Side-chain swaps in a nanobody directed at a Paenibacillus helix-turn-helix protein

The target was the helix-turn-helix conjugative transposon-like domain-containing protein from Paenibacillus, with the sequence: MEAEGTRNPEGISHQFVETVKKAQNGDKASMEDILSLFSVDIEYLSKFIMLPREEAIQTLKIELMNIVYQDL

The starting binder was a nanobody, numbered sequentially along its chain: EVQLVESGGRLVRTGGSLRLSCAASGFTIGNYLGGWFRQAPGKEREVVAAIGRYLGLTWHADFVKGRFTISRDNAKNTVYLQMNSLKPEDTAVYYCAAVEILGPTRERYYWGQGTQVTVSS

Predicted structure:
């Protein structure tokens, strides 16, 4: 049995594309999956934003959602 | 085998524009967080702009906001820094970096050798 750990969790093209399509169509669970997938990116970038941590994280989440909806 | 090569740094006048390039080889740049950093003489290296994996979530430091833009061309495996409205205080060696996140508190940086930008009065 091939373990899920052998797949790239950020870069699986088919699964990622389907998740993005579902999120674009308003599926909340799919949008949460995308936010979780990029939580590492969001946490790293939040360190550079001159805002309280929670506000910086929320700002980045909103920007990511905008990218998902319009700029892919 | 992993390499980042910056190019495009040169002398420009105040108000000028410049585009820096960071070509990656030995890995796919879009799988890593990317960034531009700079270091002026006698100062600590500071982050200028960053770009996230795959979707390209971007961030720019306040001191360059509205003037500099980070971008990535995945087909060319290259990250760019478009620099407009340059000021003498932008004079520095500019470094490209790729960041591999290894765990919650652990990152690995891959650095280029740097490219000199000099902005004259």
């Amino acid at each position: 049995m091939e373990a899920e750990g052998t797949r790239n969790p950020e870069g699986i093209s088919h699964q990622f594309v389907e998740t993005v399509k579902k999120a674009q169509n308003g599926d909340k669970a799919s949008m949460e999956d995308i936010l979780s997938l990029f939580s590492v990116d969001i946490e790293y970038l939040s360190k550079f934003i001159m805002l309280p941590r929670e506000e910086a994280i929320q700002t980045l989440k909103i920007e990511l959602m905008n990218i998902v909806y319009q700029d892919l | 085998e992993v390499q980042l090569v910056e190019s495009g740094g040169r002398l420009v006048r105040t108000g000028g524009s410049l585009r820096l390039s960071c070509a990656a080889s030995g890995f796919t740049i879009g799988n890593y967080l990317g960034g531009w950093f700079r270091q002026a003489p006698g100062k600590e290296r500071e982050v200028v702009a960053a770009i996230g994996r795959y979707l390209g979530l971007t961030w720019h430091a306040d001191f360059v906001k509205g003037r500099f833009t980070i971008s990535r061309d995945n087909a060319k495996n290259t990250v760019y820094l478009q620099m407009n409205s340059l000021k003498p205080e932008d004079t520095a060696v500019y470094y490209c970096a790729a960041v591999e996140i290894l765990g919650p508190t652990r990152e690995r940086y891959y650095w280029g050798q740097g490219t000199q930008v000099t902005v004259s009065s």

No experimental data stand behind the structures or binding outcomes described here; all are predictions.

The first mutant carried lysine in place of Tyr54, a CDR2 residue that only grazed Glu10 and Phe38 of the target. Its predicted recognition of the target was far poorer than that of the starting design, which remained the current lead. No reliable bound arrangement emerged. The tyrosine's light contacts did not explain so large a loss, although a charge may be unwelcome beside target Phe38.

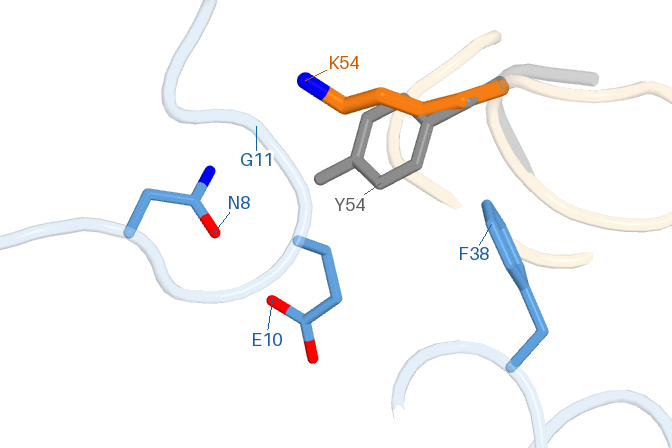
Lysine (orange) in place of Tyr54 (gray), overlaid on the starting pose, with target Asn8, Glu10, Gly11 and Phe38 in blue. The close-ups each come from a single predicted structure, whose polar contacts are dashed; the text goes by what most predictions agree on, which may be fewer bonds.

The second mutant had phenylalanine in place of Leu33, which lay in CDR1 against target Asp41 and Tyr44. With this swap, engagement with the target was expected to be impaired, and leucine was retained. The ring kept both contacts and also reached target Leu45, so the contacts alone did not explain the result. It may have been too bulky for the space.

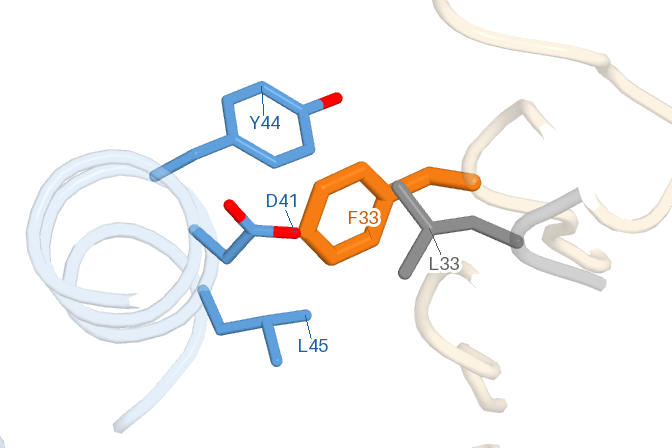
Phenylalanine in place of Leu33, with target Asp41, Tyr44 and Leu45.

Arginine was then tried in place of Tyr54, the light contact with target Glu10 and Phe38. The complex was predicted to be far looser than with the current lead, and the swap was dropped. As with lysine, the binder could not be placed with confidence, suggesting that a long, positive side chain was a poor substitute for the ring.

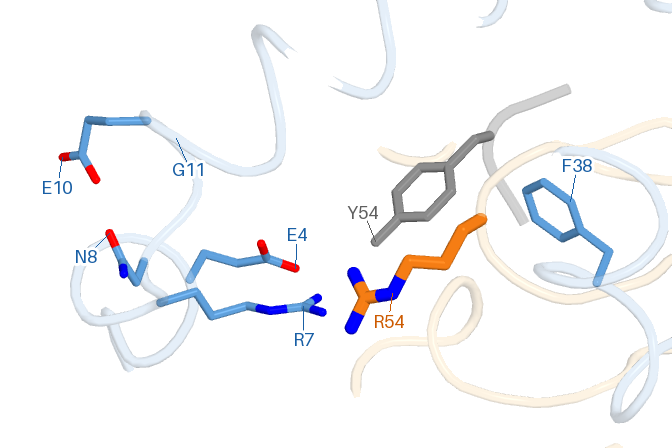
Arginine in place of Tyr54, with target Glu4, Arg7, Asn8, Glu10, Gly11 and Phe38.

The next mutant had tyrosine in place of Trp59, a CDR2 residue resting on target Phe48 and Ile49. The computed verdict was an improved binder, which became the current lead. Tyrosine preserved both contacts and added a hydrogen bond to the backbone of target Phe48. That bond may have helped, or the smaller ring may simply have fitted more easily.

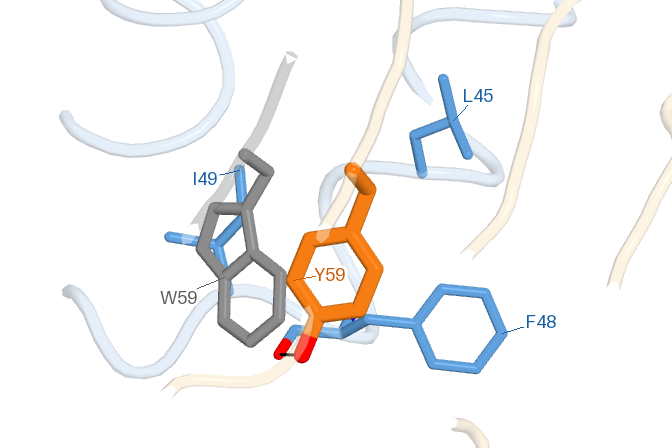
Tyrosine in place of Trp59, with target Leu45, Phe48 and Ile49.

On this background, lysine was put in place of Leu33, which now touched target Asp41, Tyr44 and Leu45. In comparison to the current lead, the mutant showed a large loss of predicted affinity and was set aside. It had no dependable binding mode. Although target Asp41 offered an opposite charge, partly burying lysine beside the other two residues probably cost more than pairing could repay.

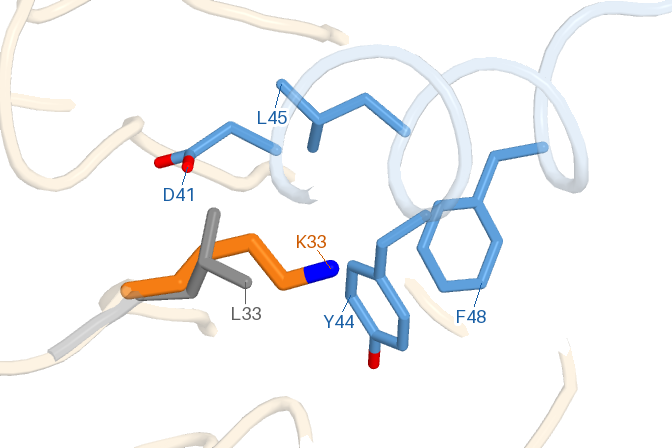
Lysine in place of Leu33, overlaid on the earlier pose, with target Asp41, Tyr44, Leu45 and Phe48.

Tyrosine was next placed at Ala50 of CDR2, whose methyl group scarcely reached target Leu45. When this swap was introduced, modelled binding improved, and the mutant became the current lead. The ring lay against target Tyr44, Leu45 and Phe48 and formed a hydrogen bond with that Tyr44, probably filling space that alanine had left empty.

The binder also shifted. Its Arg53, Tyr54 and Ile101 gained contacts with target Phe38, Phe16 and Asp41, respectively. Meanwhile, target Asp41 lost its packing with binder Leu33 and its hydrogen bond from the Arg53 backbone, and binder Val99 left target Tyr44.

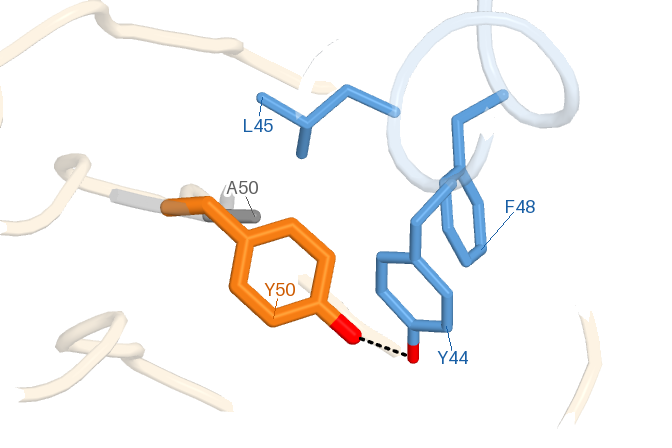
Tyrosine in place of Ala50, with target Tyr44, Leu45 and Phe48.

Valine was tested in place of Arg53 in CDR2. The arginine formed a salt bridge with target Asp41, lay against target Phe38 and hydrogen-bonded to the backbone of target Leu37. In the valine mutant, predicted recognition was far poorer, so arginine stayed. No trustworthy pose was obtained, plausibly because a short, nonpolar side chain could supply neither polar interaction.

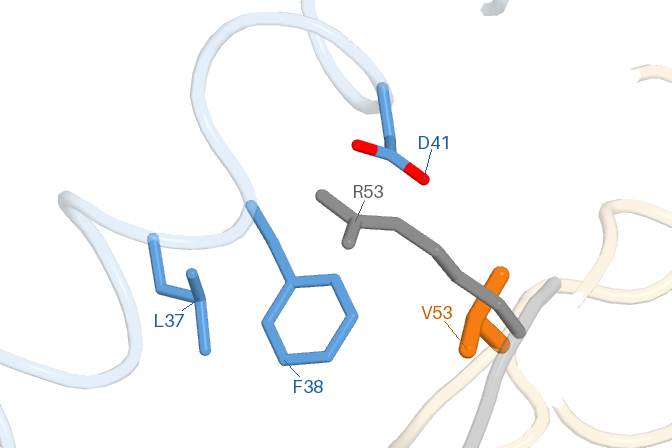
Valine in place of Arg53, overlaid on the earlier pose, with target Leu37, Phe38 and Asp41.

Another mutant had serine in place of Asn31, a CDR1 residue that brushed the target loop at Glu10, Gly11 and Ile12. Engagement was expected to be roughly preserved, and the current lead was unchanged. Serine made no persistent contact, which suggested that the asparagine had contributed little.

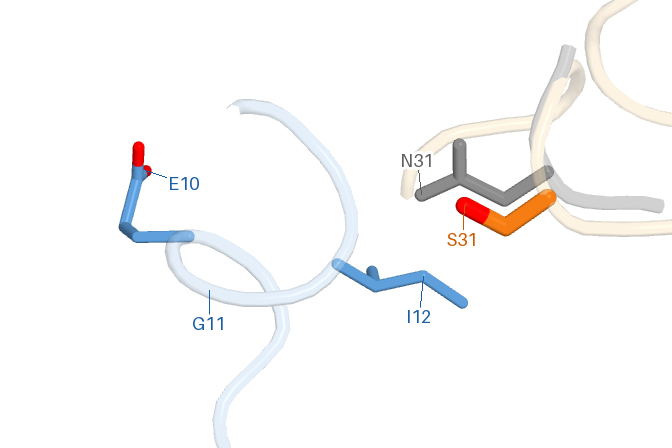
Serine in place of Asn31, with target Glu10, Gly11 and Ile12.

Leucine was then put in place of Tyr59, which contacted target Phe48 and Ile49 and hydrogen-bonded to the Phe48 backbone. The resulting complex was predicted to be tighter, and this mutant became the current lead. Leucine settled against target Leu45 and Ile49, and binder Pro104 gained contact with target Val40. Binder Tyr50 lost its hydrogen bond and packing with target Tyr44, while binder Leu57 left target Leu45. A compact hydrophobic fit apparently mattered more than the hydrogen bonds given up.

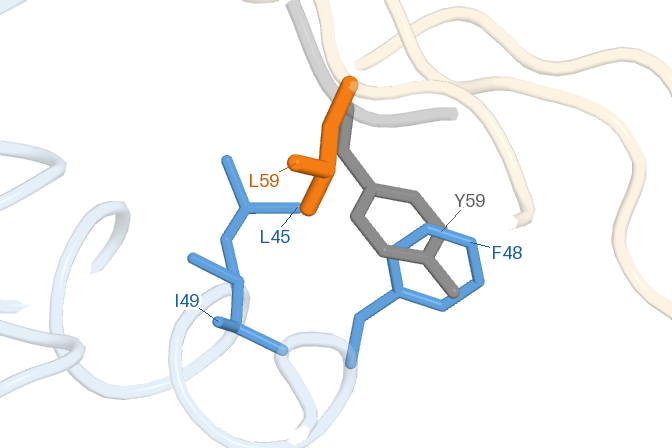
Leucine in place of Tyr59, with target Leu45, Phe48 and Ile49.

Threonine was tried in place of Asn31, which by now lay against target Glu10 and hydrogen-bonded to its backbone. The computed verdict was a roughly equivalent binder, and the swap was not carried forward. Threonine only skimmed target Gly11, so the lost bond was probably worth little, as is common where water can take a partner's place.

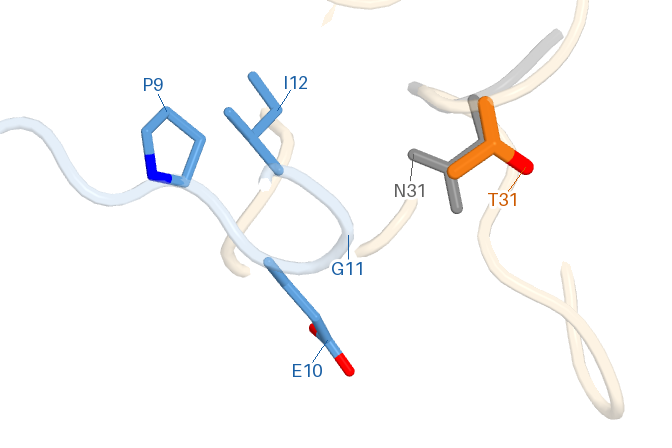
Threonine in place of Asn31, with target Pro9, Glu10, Gly11 and Ile12.

Phenylalanine in place of Leu33 was tested again, with the leucine now contacting target Tyr44 and Leu45. Compared with the current lead, the mutant lost predicted affinity and was not kept. The ring held both contacts and added target Asp41, and binder Leu57 regained target Leu45. In CDR3, however, Ile101 and Pro104 parted from target Asp41 and Val40, respectively. The extra bulk may have disturbed neighbouring packing.

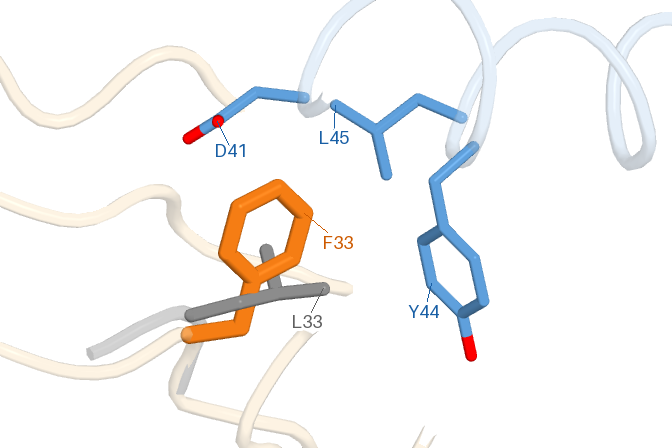
Phenylalanine in place of Leu33, shown with target Asp41, Tyr44 and Leu45.

The following mutant had serine in place of Tyr32, a CDR1 residue without lasting target contact. When this swap was introduced, modelled binding declined sharply, and tyrosine was retained. No convincing complex emerged, a result that direct contacts could not explain. The ring may have supported the shape of the binder's own loops.

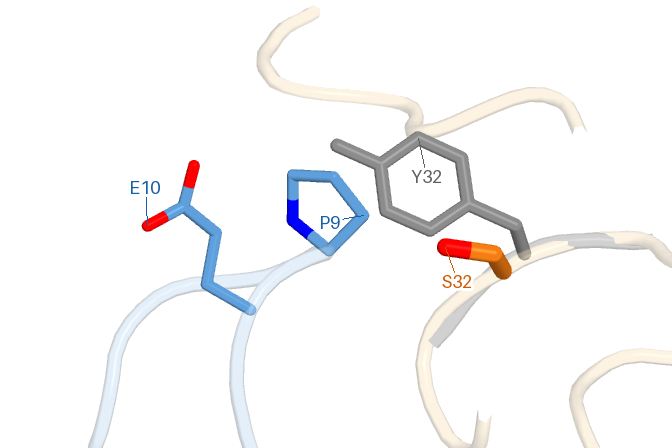
Serine in place of Tyr32, overlaid on the earlier pose, with target Pro9 and Glu10.

Alanine was put in place of Gly56, a CDR2 residue in glancing contact with target Ile67. In this mutant, predicted recognition was about equal to that of the current lead, which was kept. Alanine touched the same residue just as lightly, so its methyl group seemed to be tolerated without adding useful packing.

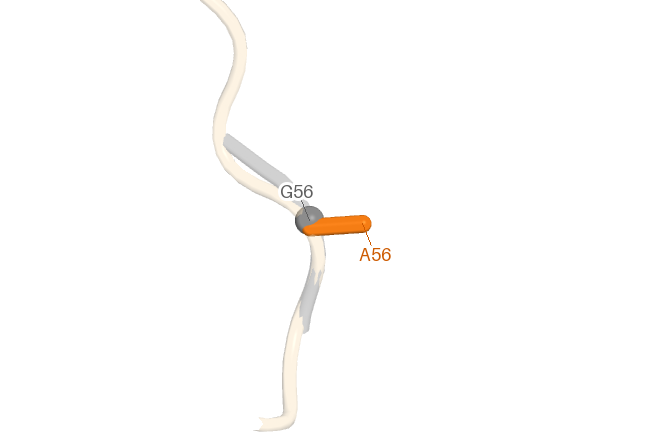
Alanine in place of Gly56, with no target residue near enough to be drawn.

Alanine was next restored in place of Tyr50, which rested on target Leu45 and Phe48. With this reversion, engagement was expected to be impaired, so tyrosine stayed. Alanine hardly reached target Leu45, and binder Pro104 lost target Val40 and Glu43. Binder Arg53 and Val99 gained packing with target Asp41 and Tyr44, respectively, and binder Glu107 formed a salt bridge with target Lys47, but these did not compensate. Since Tyr50 had already lost its hydrogen bond, its value probably lay in the ring's packing.

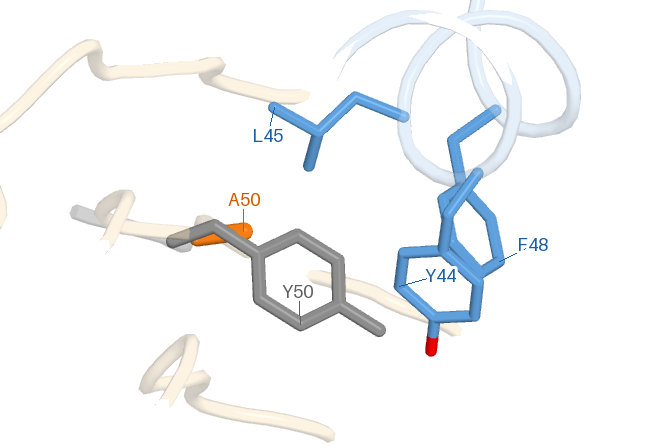
Alanine in place of Tyr50, with target Tyr44, Leu45 and Phe48.

Asparagine was tested in place of Leu55, a CDR2 residue seated among target Phe16, Phe38 and Leu64. The complex was predicted to be far looser than with the current lead, and the swap was discarded. Asparagine only grazed target Ile67 and Leu72. The binder shifted, its Leu57 gaining target Leu45 and Leu60 while its Pro104 left target Val40. A polar amide, though close to leucine in size, was presumably ill suited to this hydrophobic cluster.

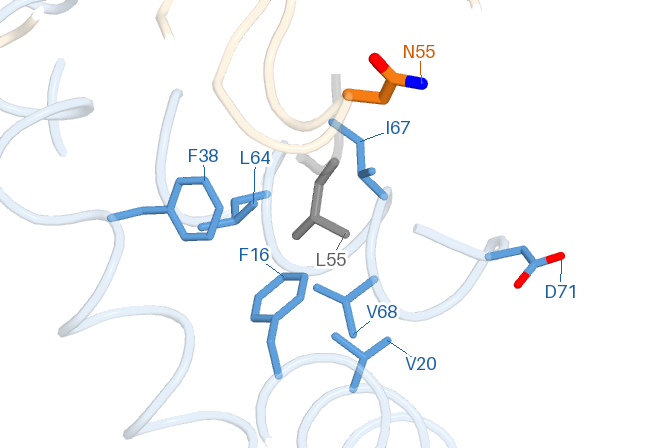
Asparagine in place of Leu55, with target Phe16, Val20, Phe38, Leu64, Ile67, Val68 and Asp71.

Alanine was also tried in place of Leu55, against the same three target residues. Relative to the current lead, this mutant showed a large loss of computed affinity and was dropped. Alanine made only faint contact with target Ile67 and Leu72, and binder Pro104 again left target Val40. Nonpolar character alone appeared insufficient without the length to reach the cluster.

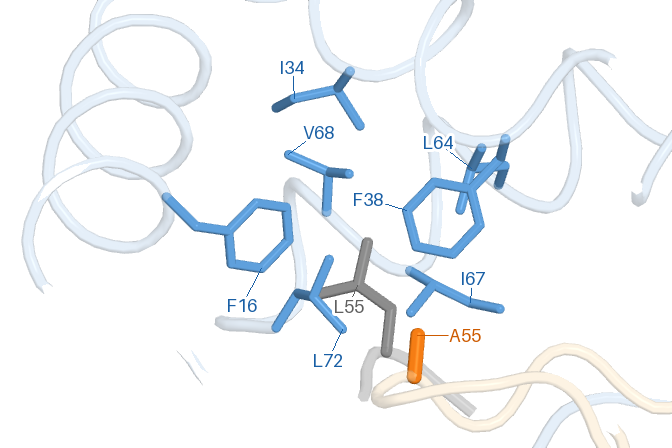
Alanine in place of Leu55, with target Phe16, Ile34, Phe38, Leu64, Ile67, Val68 and Leu72.

Tryptophan was restored in place of Leu59, which lay against target Leu45 and Ile49. When it was introduced, modelled binding declined steeply, and leucine was kept. Tryptophan contacted target Phe48 and hydrogen-bonded to its backbone but held neither of leucine's contacts. Binder Tyr50 regained packing with target Tyr44, and binder Pro104 lost target Val40. The hydrogen bond apparently could not offset the larger ring's poorer fit.

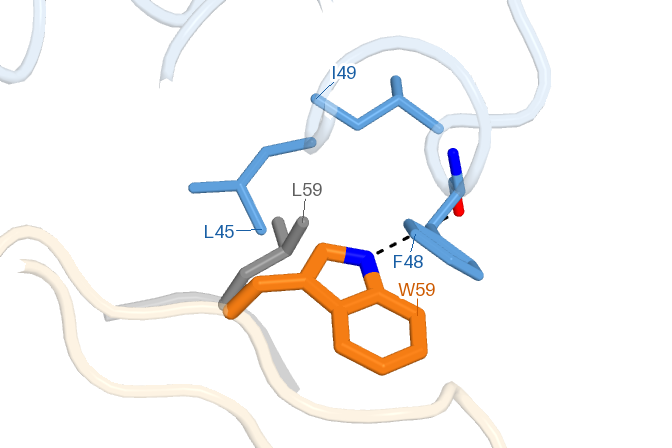
Tryptophan in place of Leu59, with target Leu45, Phe48 and Ile49.

Glutamate was then put in place of Leu59, beside target Leu45 and Ile49. The computed verdict was a severely impaired binder, and the current lead stood. Glutamate lay against target Leu60, close to the like charge of target Glu63. Binder Tyr50 recovered its hydrogen bond and packing with target Tyr44, while binder Pro104 left target Val40. Repulsion and lost hydrophobic contact probably both contributed.

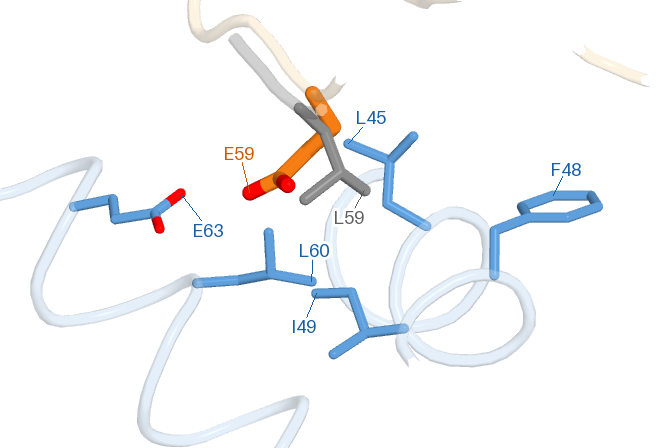
Glutamate in place of Leu59, with target Leu45, Phe48, Ile49, Leu60 and Glu63.

The best design overall carried tyrosine in place of Ala50 and leucine in place of Trp59. It was predicted to bind far better than the starting nanobody, with moderate confidence in the modelled interface. Its sequence was: EVQLVESGGRLVRTGGSLRLSCAASGFTIGNYLGGWFRQAPGKEREVVAYIGRYLGLTLHADFVKGRFTISRDNAKNTVYLQMNSLKPEDTAVYYCAAVEILGPTRERYYWGQGTQVTVSS

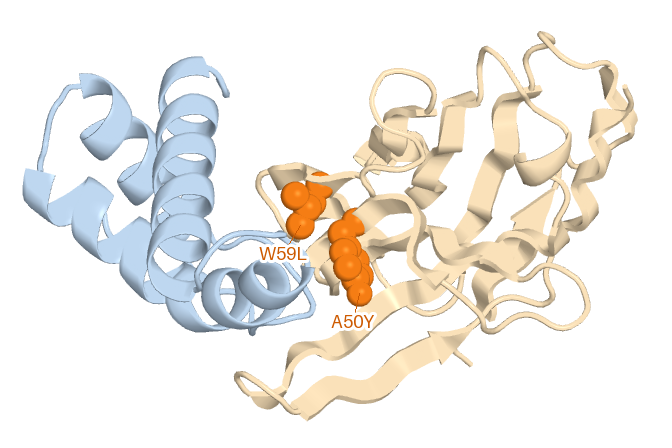
The whole final complex, with the target pale blue, the binder pale orange and the side chains that differ from the start as orange spheres.

Taken together, the predictions favored a binder whose CDR2 covered the hydrophobic surface of the target's helices with side chains of matching size. They favored tyrosine at position 50 against target Leu45 and Phe48, leucine at 55 among target Phe16, Phe38 and Leu64, and leucine over either aromatic residue at 59 against target Leu45 and Ile49. They also favored keeping binder Arg53 paired with target Asp41, and binder Tyr54, which finally rested on target Ile12, Phe16 and Phe38. In CDR1, Tyr32 and Leu33 were best left alone. Binder Leu57 and the CDR3 residues Ile101, Pro104, Glu107 and Tyr109 also made contacts but were never varied, while positions 31 and 56 accepted small swaps without benefit. On the binder, the predictions argued against positive charge at 33 or 54, negative charge at 59, large rings at 33 or 59, asparagine at 55, and short side chains at 32, 50, 53 or 55.